# An antibody Fv against the cereblon CULT domain, swap by swap

The target was the CULT domain of cereblon from Drosophila willistoni: ESVFYCRYCNSSLAYCSDLFAMSKHGVQTQYCNSAGYIHETNTVYRVMTHAIGYSGEPTTEFSWFPGYQWHIILCKFCAQHVGWEFKAVQPNLTPKLFFGLAGSSVRIGK

The starting binder was an antibody Fv with a VH and a VL chain: VH: QVQLVQSGAEVKKPGASVKVSCKAFGYTFTKFLIHWVRQAPGQGLEWVGWIKASNGPTRYAQKFQGRVTMTRDTSISTAYMELSRLRSDDTAVYYCARMDFDDDEWSMSWGQGTMVTVSS VL: DIQMTQSPSSVSASVGDRVTIACQASQYVIFFLNWYQQRPGKAPQLLIYKASSLASGVPSRFSGSGSGTDFTLTINSLQPEDFATYYCQQLDGGIWTFGGGTKLEIK

The site brought together three stretches of the target. One was a mostly polar loop of Tyr8, Cys9, Asn10, Ser11 and Ser12. Another comprised His50 in a helix, a strand from Gly53 to Ser55, and Gly56 just beyond it. The third ran from the strand residues Leu74 and Cys75 into a loop of Lys76, Phe77, Cys78, Ala79 and Gln80.

All structures and binding effects described here were computed, not measured. Residues are numbered sequentially along each chain, without an antibody numbering scheme. Each round applied one or more swaps to the baseline, meaning the best design up to that point, and was judged against it.

## The CDR loops of VH and VL

In round 1, VH Lys31Glu/Ser54Glu with VL Gly93Asn gave lower predicted affinity than the baseline. The swaps put acidic side chains into CDR-H1 and CDR-H2 and replaced a flexible glycine in CDR-L3 with an amide. Neither the starting design nor this variant could be placed reliably on the target, so no contact could account for the drop.

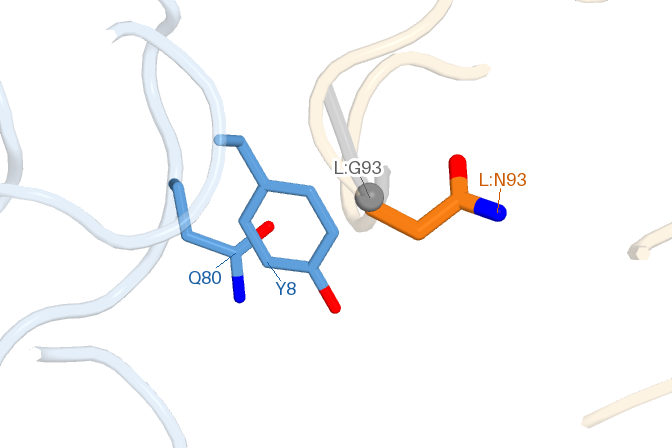
VL Gly93Asn is shown with target Tyr8 and Gln80, with the old side chain gray, the new one orange and target residues blue, as in every close-up. In every panel, a dashed line is a polar contact in that particular model; only those that persist from model to model count as bonds in the text.

The round 2 mutant, VH Lys31Glu/Ser54Glu, was expected to bind about as well as the baseline. Its position on the target was also uncertain, and it was not kept. It differed from the first variant only in retaining VL Gly93, which suggested that the asparagine had caused the earlier loss.

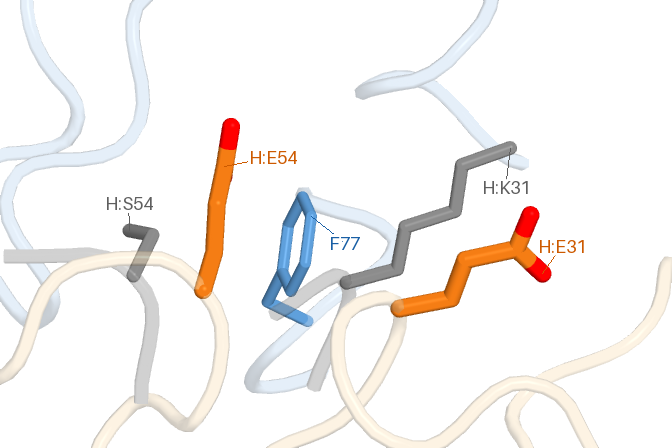
VH Lys31Glu/Ser54Glu is shown with target Phe77.

Round 3 made VH Leu33Met/Lys52Tyr/Asp103Glu, which lowered the predicted affinity. All three VH loops changed: a branched hydrophobic side chain became an unbranched one, a positive charge became an aromatic ring, and an acid grew longer. With no dependable binding geometry, the loss could not be assigned to any one swap.

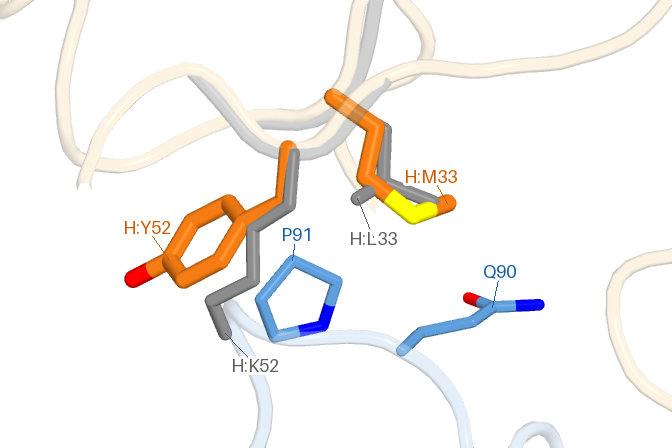
VH Leu33Met/Lys52Tyr is shown with target Gln90 and Pro91, with the old binder laid onto the new pose.

For round 4, VH Phe32Leu with VL Phe31Ala/Asp92Asn, computed affinity was below the baseline's. CDR-H1 and CDR-L1 each gave up an aromatic ring, and CDR-L3 lost a negative charge. Removing rings can cost buried surface or loosen a loop, but the modelled complex was too uncertain to show whether either happened.

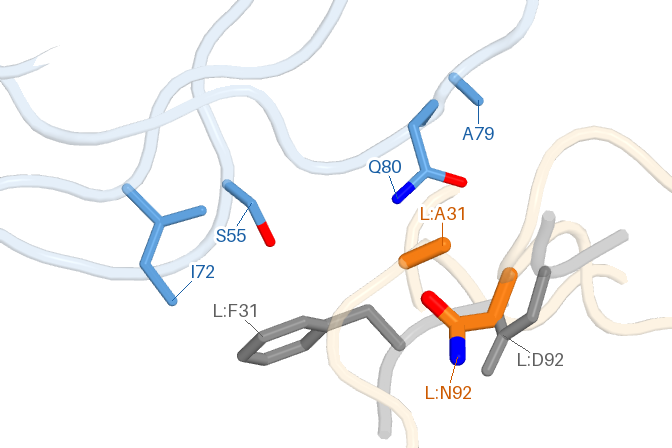
VL Phe31Ala/Asp92Asn is shown with target Ser55, Ile72, Ala79 and Gln80.

The round 5 mutant, VH Leu33Ile with VL Gly93Trp, was predicted to bind less tightly than the baseline. Isoleucine branches closer to the backbone than leucine, while glycine to tryptophan is the largest possible increase in size. Either might have disturbed its loop, and there was no trustworthy structure to separate them.

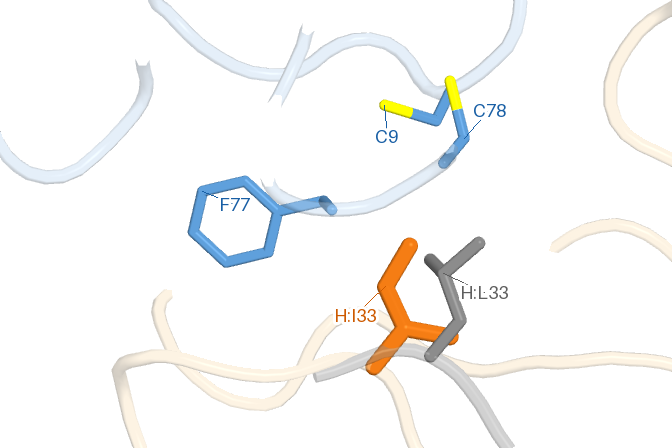
VH Leu33Ile is shown with target Cys9, Phe77 and Cys78.

Round 6 introduced VH Lys31Glu/Phe32His, and the pair reduced the modelled affinity. It reversed a charge in CDR-H1 and made the neighbouring ring smaller and more polar. The binder again had no settled placement, leaving the cause open, and the starting design remained the baseline.

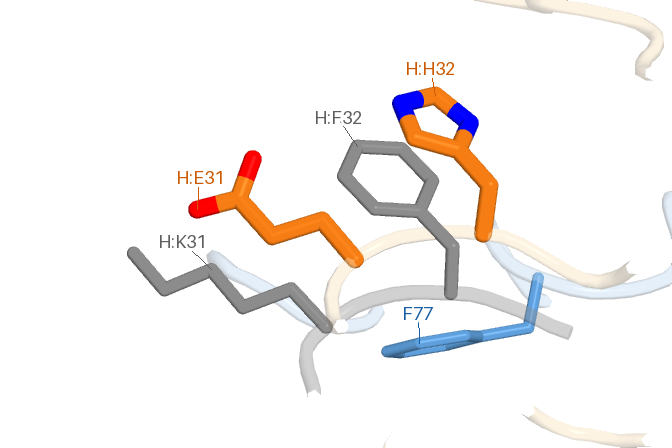
VH Lys31Glu/Phe32His is shown with target Phe77.

## Along CDR-L3

In round 7, VL Gly94Ala had lower predicted affinity than the baseline. Alanine adds only a methyl group, but glycine can adopt backbone angles that are unfavorable for other residues. The loop may have needed that freedom or that space, although no reliable contacts were available to check the idea.

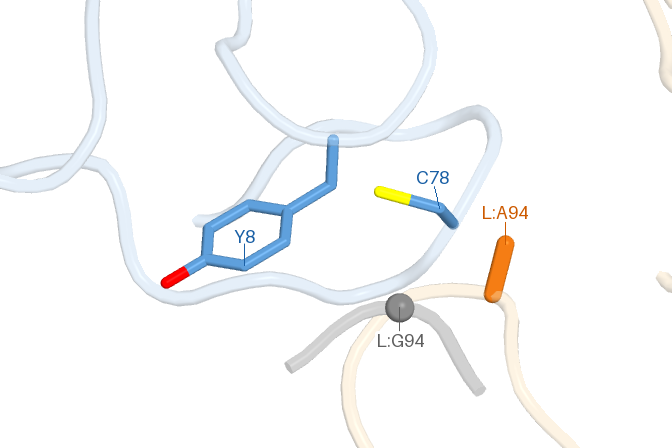
VL Gly94Ala is shown with target Tyr8 and Cys78.

The round 8 mutant, VL Asp92His, was expected to bind more tightly than the baseline, and replaced it. The Fv now took a well-defined position, with VL His92 just grazing target Gln80. So light a touch hardly explained the gain. Exchanging a carboxylate for a mostly neutral ring may instead have helped CDR-L3 as a whole to settle against the target.

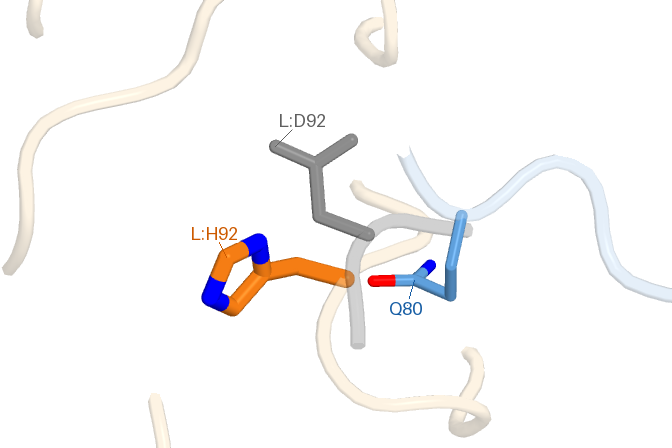
VL Asp92His is shown with target Gln80.

Round 9 changed the same position with VL His92Tyr, which weakened predicted binding. Where histidine had brushed target Gln80, tyrosine left the whole placement uncertain. An aromatic ring was evidently not sufficient, and histidine's smaller size or its ring nitrogens may have mattered. VL His92 stayed.

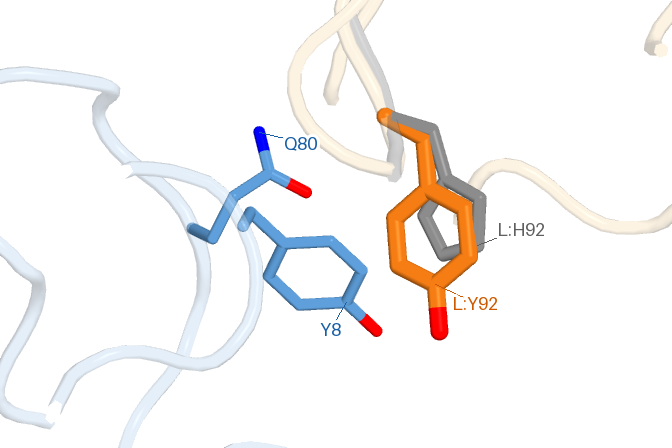
VL His92Tyr is shown with target Tyr8 and Gln80.

## The VH loops around target Lys76 and Phe77

For round 10, VH Lys31Glu alone, computed affinity was far lower than the baseline's. The lysine had only skimmed target Phe77, yet with glutamate the complex lost its defined geometry. That marginal contact did not explain so large a fall, and the swap was dropped.

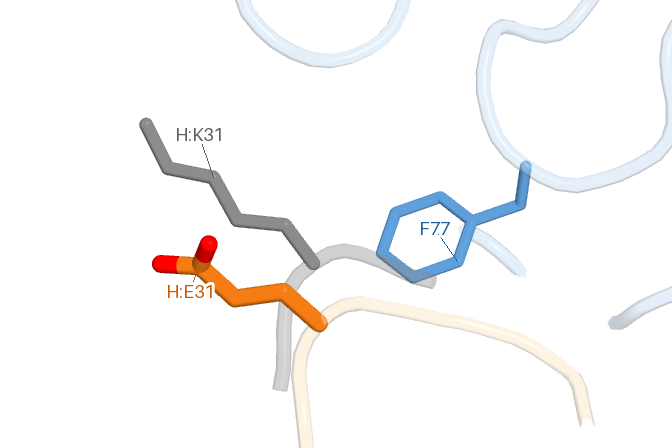
VH Lys31Glu is shown with target Phe77.

The round 11 mutant, VH Lys31Glu/Ser54Glu/Phe101Ile, was predicted to bind more strongly than the baseline, and all three swaps were carried forward. VH Phe101 had rested against target Phe77, Cys78 and Ala79, whereas isoleucine lay against target Leu74, Lys76 and Ala79. The contacts of CDR-H3 shifted around it. VH Asp102 gained a salt bridge to target Lys76, VH Asp104 settled against target Tyr54 and Ser55, and VH Asp103 lost its hydrogen bond to the backbone of target Tyr54.

Both new glutamates only grazed target Phe77, as VH Lys31 had done, while VH Ser54 had made no lasting contact. A compact aliphatic side chain at VH 101 plausibly suited target Leu74 and the hydrocarbon stem of target Lys76. It was never tried alone, however, so the credit belonged to the combination, which included a swap that had been very costly by itself.

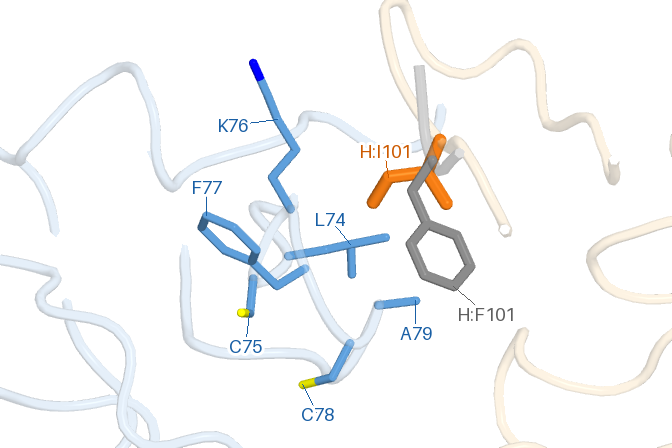
VH Phe101Ile is shown with the target stretch from Leu74 to Ala79.

Round 12 made VH Pro57Asp/Asp102Glu, which raised the predicted affinity and became the baseline. VH Glu102 kept the salt bridge to target Lys76 that aspartate had made. Neither proline nor aspartate at VH 57 held a persistent target contact at this stage, and VL Tyr28 lost its packing against target Tyr37. The contacts therefore offered no clear reason for the gain.

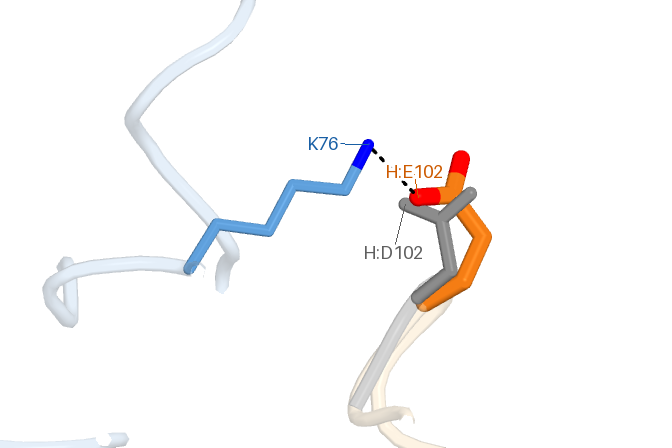
VH Asp102Glu is shown with target Lys76.

In round 13, VH Met99Leu/Glu102Asp gave lower modelled affinity than the baseline. VH Met99 had lightly touched target Phe77, Cys78 and Ala79, but the shorter, branched leucine reached only the alanine. VH Asp102 retained the salt bridge and also lay against target Lys76. Elsewhere, VH Phe32 met that same lysine and VH Lys52 hydrogen-bonded to the backbone of target Asn10. Despite these added contacts, the variant was set aside.

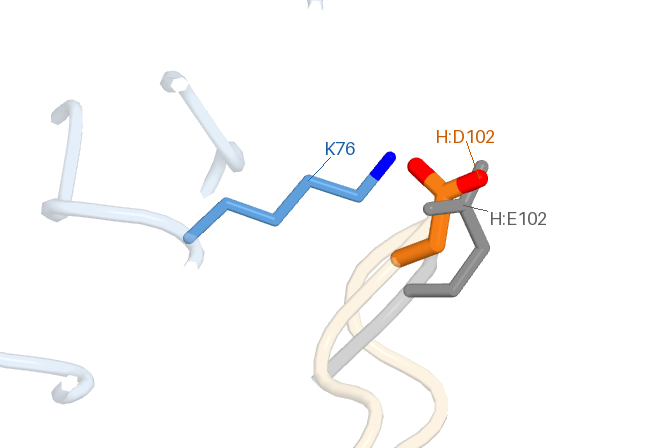
VH Glu102Asp is shown with target Lys76.

The round 14 mutant, VH Glu102Asp alone, was expected to bind much as the baseline did, so glutamate stayed. Either acid formed the salt bridge to target Lys76. New contacts from VH Lys52 to the target Asn10 backbone, VH Met99 to target Cys78, and the VL Gly94 backbone to target Gln80 brought no clear benefit.

This result helped interpret the previous two rounds. If the length of the acid mattered little, VH Met99Leu probably caused the loss in round 13, and VH Pro57Asp probably supplied the gain in round 12, perhaps by freeing the CDR-H2 backbone from proline's ring.

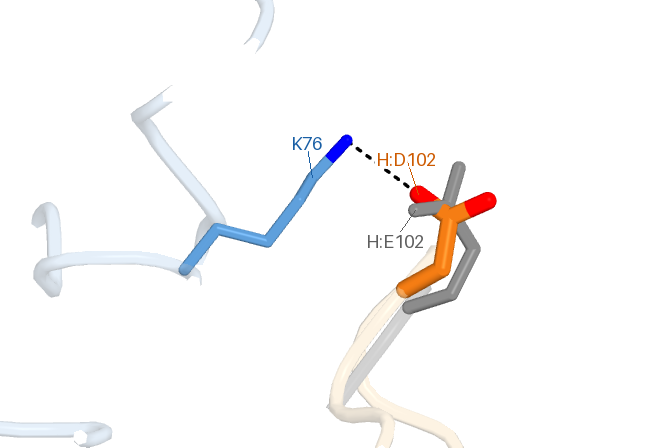
The single swap VH Glu102Asp is shown with target Lys76.

## CDR-H2 and the target's Cys9 loop

Round 15 introduced VH Lys52Asn, which increased the computed affinity and was kept. Lysine had hydrogen-bonded to target Ser11 and leaned on target Phe77. Asparagine did both and added a hydrogen bond to the backbone of target Cys9. Nearby, VH Glu54 gained a hydrogen bond to the target Ser12 backbone and firmer contact with target Phe77, while VH Glu31 came to rest against target His50. A short amide can both donate and accept hydrogen bonds, and it may have let CDR-H2 fit this polar loop more closely than a long, charged lysine allowed.

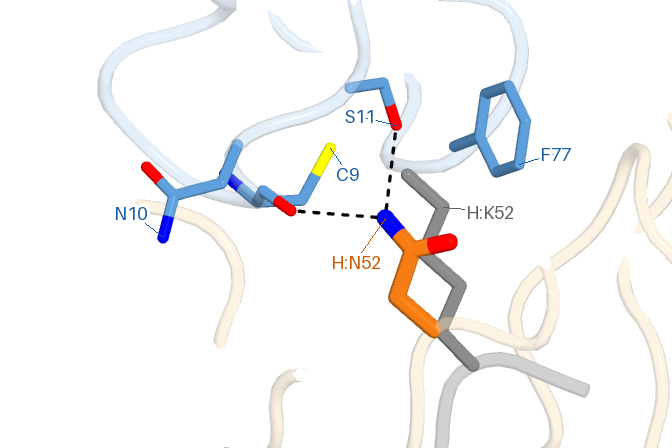
VH Lys52Asn is shown with target Cys9, Asn10, Ser11 and Phe77.

## CDR-H3 and the target strand at Tyr54 and Ser55

For round 16, VH Asp104Asn, predicted affinity fell below the baseline's. Asparagine preserved the contact with target Ser55 and the hydrogen bond to the target Gly56 backbone, but no longer lay against target Tyr54. VL Lys50 lost its hydrogen bond to target Ser55. VH Glu102 lost both its packing and its salt bridge with target Lys76, which paired with VH Glu31 instead. Aspartate and asparagine are nearly the same shape, so the carboxylate may have helped organize the surrounding polar contacts.

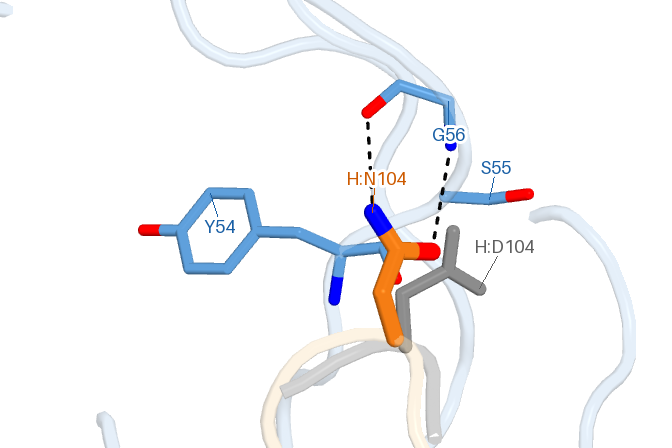
VH Asp104Asn is shown with target Tyr54, Ser55 and Gly56.

The round 17 mutant, VH Asp104Gln with VL Phe32His, was predicted to bind about as tightly as the baseline and was not adopted. Glutamine kept aspartate's contacts with target Tyr54, Ser55 and Gly56. VL His32 hydrogen-bonded to the backbone of target Ala79, a residue the phenylalanine had merely brushed. VL Phe31 also met target Ile72, and target Lys76 gained a salt bridge to VH Glu31 while losing its packing with VH Glu102.

A charge at VH 104 was thus dispensable in this combination. Glutamine's extra reach may have preserved the fit, or the VL swap may have offset a loss.

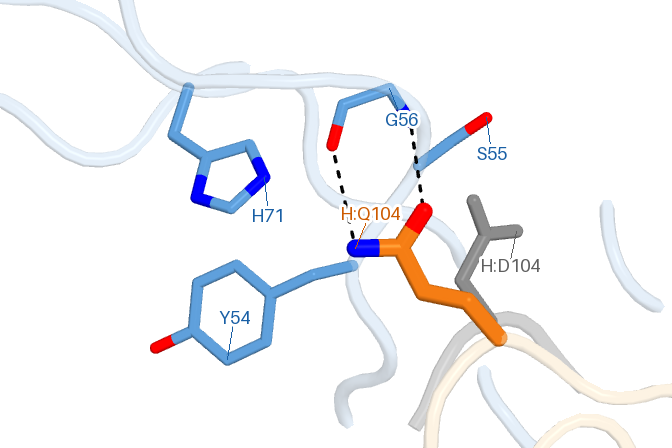
VH Asp104Gln is shown with target Tyr54, Ser55, Gly56 and His71.

## Beside target Gln80 and His50

Round 18 made VL Gly93Leu, which left the modelled affinity essentially unchanged. The hydrogen bond to target Gln80 came from the binder's backbone and survived the swap. Leucine added packing against target Tyr8, as did VH Trp50, and VH Asp57 lay against target Asn10. There was apparently room for a hydrophobic side chain here but no clear reward for it, and glycine remained.

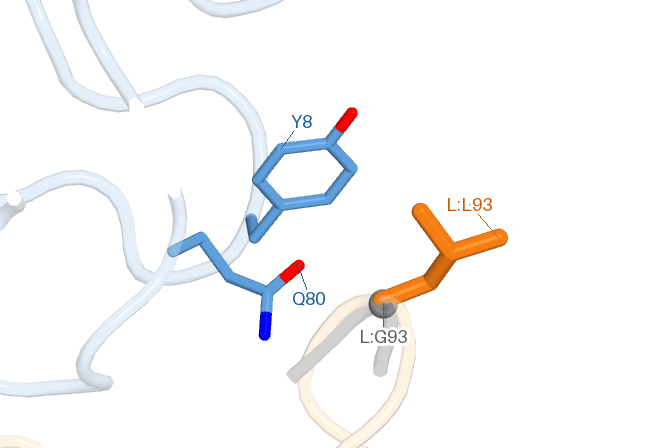
VL Gly93Leu is shown with target Tyr8 and Gln80.

In round 19, VH Glu54Ser gave slightly lower predicted affinity than the baseline. Serine still rested on target Phe77, but lacked glutamate's hydrogen bonds to target His50 and the target Ser12 backbone, presumably because it was too short. VH Glu31 also lost contact with target His50. New packing between VH Trp50 and target Tyr8, and a hydrogen bond from the VL Gly94 backbone to target Gln80, may have softened the loss. Glutamate was retained.

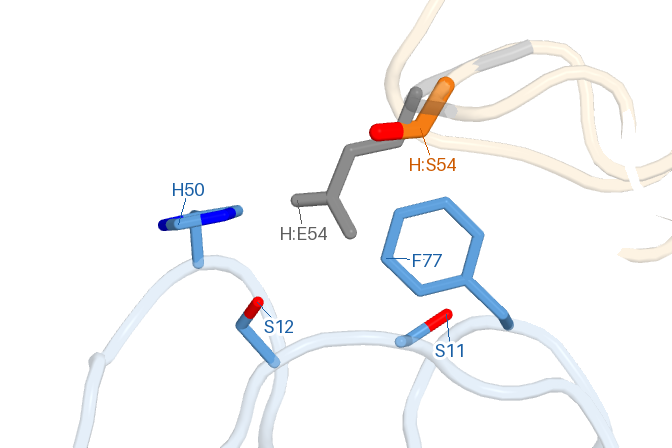
VH Glu54Ser is shown with target Ser11, Ser12, His50 and Phe77.

## The whole interface

The best design of the series was the baseline set in round 15, carrying VH Lys31Glu/Lys52Asn/Ser54Glu/Pro57Asp/Phe101Ile/Asp102Glu and VL Asp92His. It was predicted to bind far better than the starting design, and its interface was modelled with confidence.

Its sequence was: VH: QVQLVQSGAEVKKPGASVKVSCKAFGYTFTEFLIHWVRQAPGQGLEWVGWINAENGDTRYAQKFQGRVTMTRDTSISTAYMELSRLRSDDTAVYYCARMDIEDDEWSMSWGQGTMVTVSS VL: DIQMTQSPSSVSASVGDRVTIACQASQYVIFFLNWYQQRPGKAPQLLIYKASSLASGVPSRFSGSGSGTDFTLTINSLQPEDFATYYCQQLHGGIWTFGGGTKLEIK

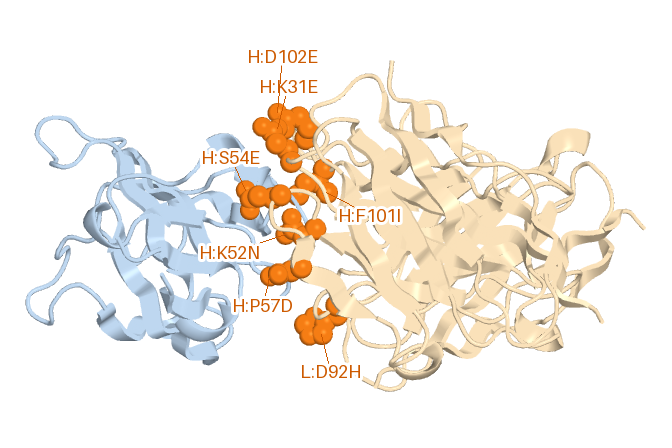
The whole final complex is shown with the target pale blue, the binder pale orange and the side chains that differ from the start as orange spheres.

## What this target wants from a binder

The predictions favored a hydrophobic centre over the target stretch from Leu74 to Ala79. VH Leu33 covered target Phe77 and Cys78, VH Ile101 met target Leu74, Lys76 and Ala79, and VH Trp106 also lay against that alanine. Beside them, target Lys76 paired with an acid at VH 102, where aspartate and glutamate served about equally.

Around that centre, the models favored polar groups, many of them bonding to the target's backbone. In CDR-H2, a short amide at VH 52 reached target Cys9 and Ser11, and a long acid at VH 54 reached target Ser12 and His50. VH Asn55 and Asp57 held target Asn10, while VH Trp50 covered target Cys9. VH Asp104 and VL Lys50 engaged the target strand around Ser55. In CDR-L3, the backbones of VL Leu91 and Gly93 bonded to target Gln80, and histidine was preferred to aspartate or tyrosine between them.

The predictions argued against alanine at VL 94, asparagine at VH 104 and, by comparison between rounds, asparagine at VL 93, leucine at VH 99 and proline at VH 57. They also disfavored introducing VH Glu31 on its own, since it entered the baseline only together with VH Glu54 and Ile101. Extra contacts did not reliably raise predicted affinity, so each side chain had to be judged along with its neighbours.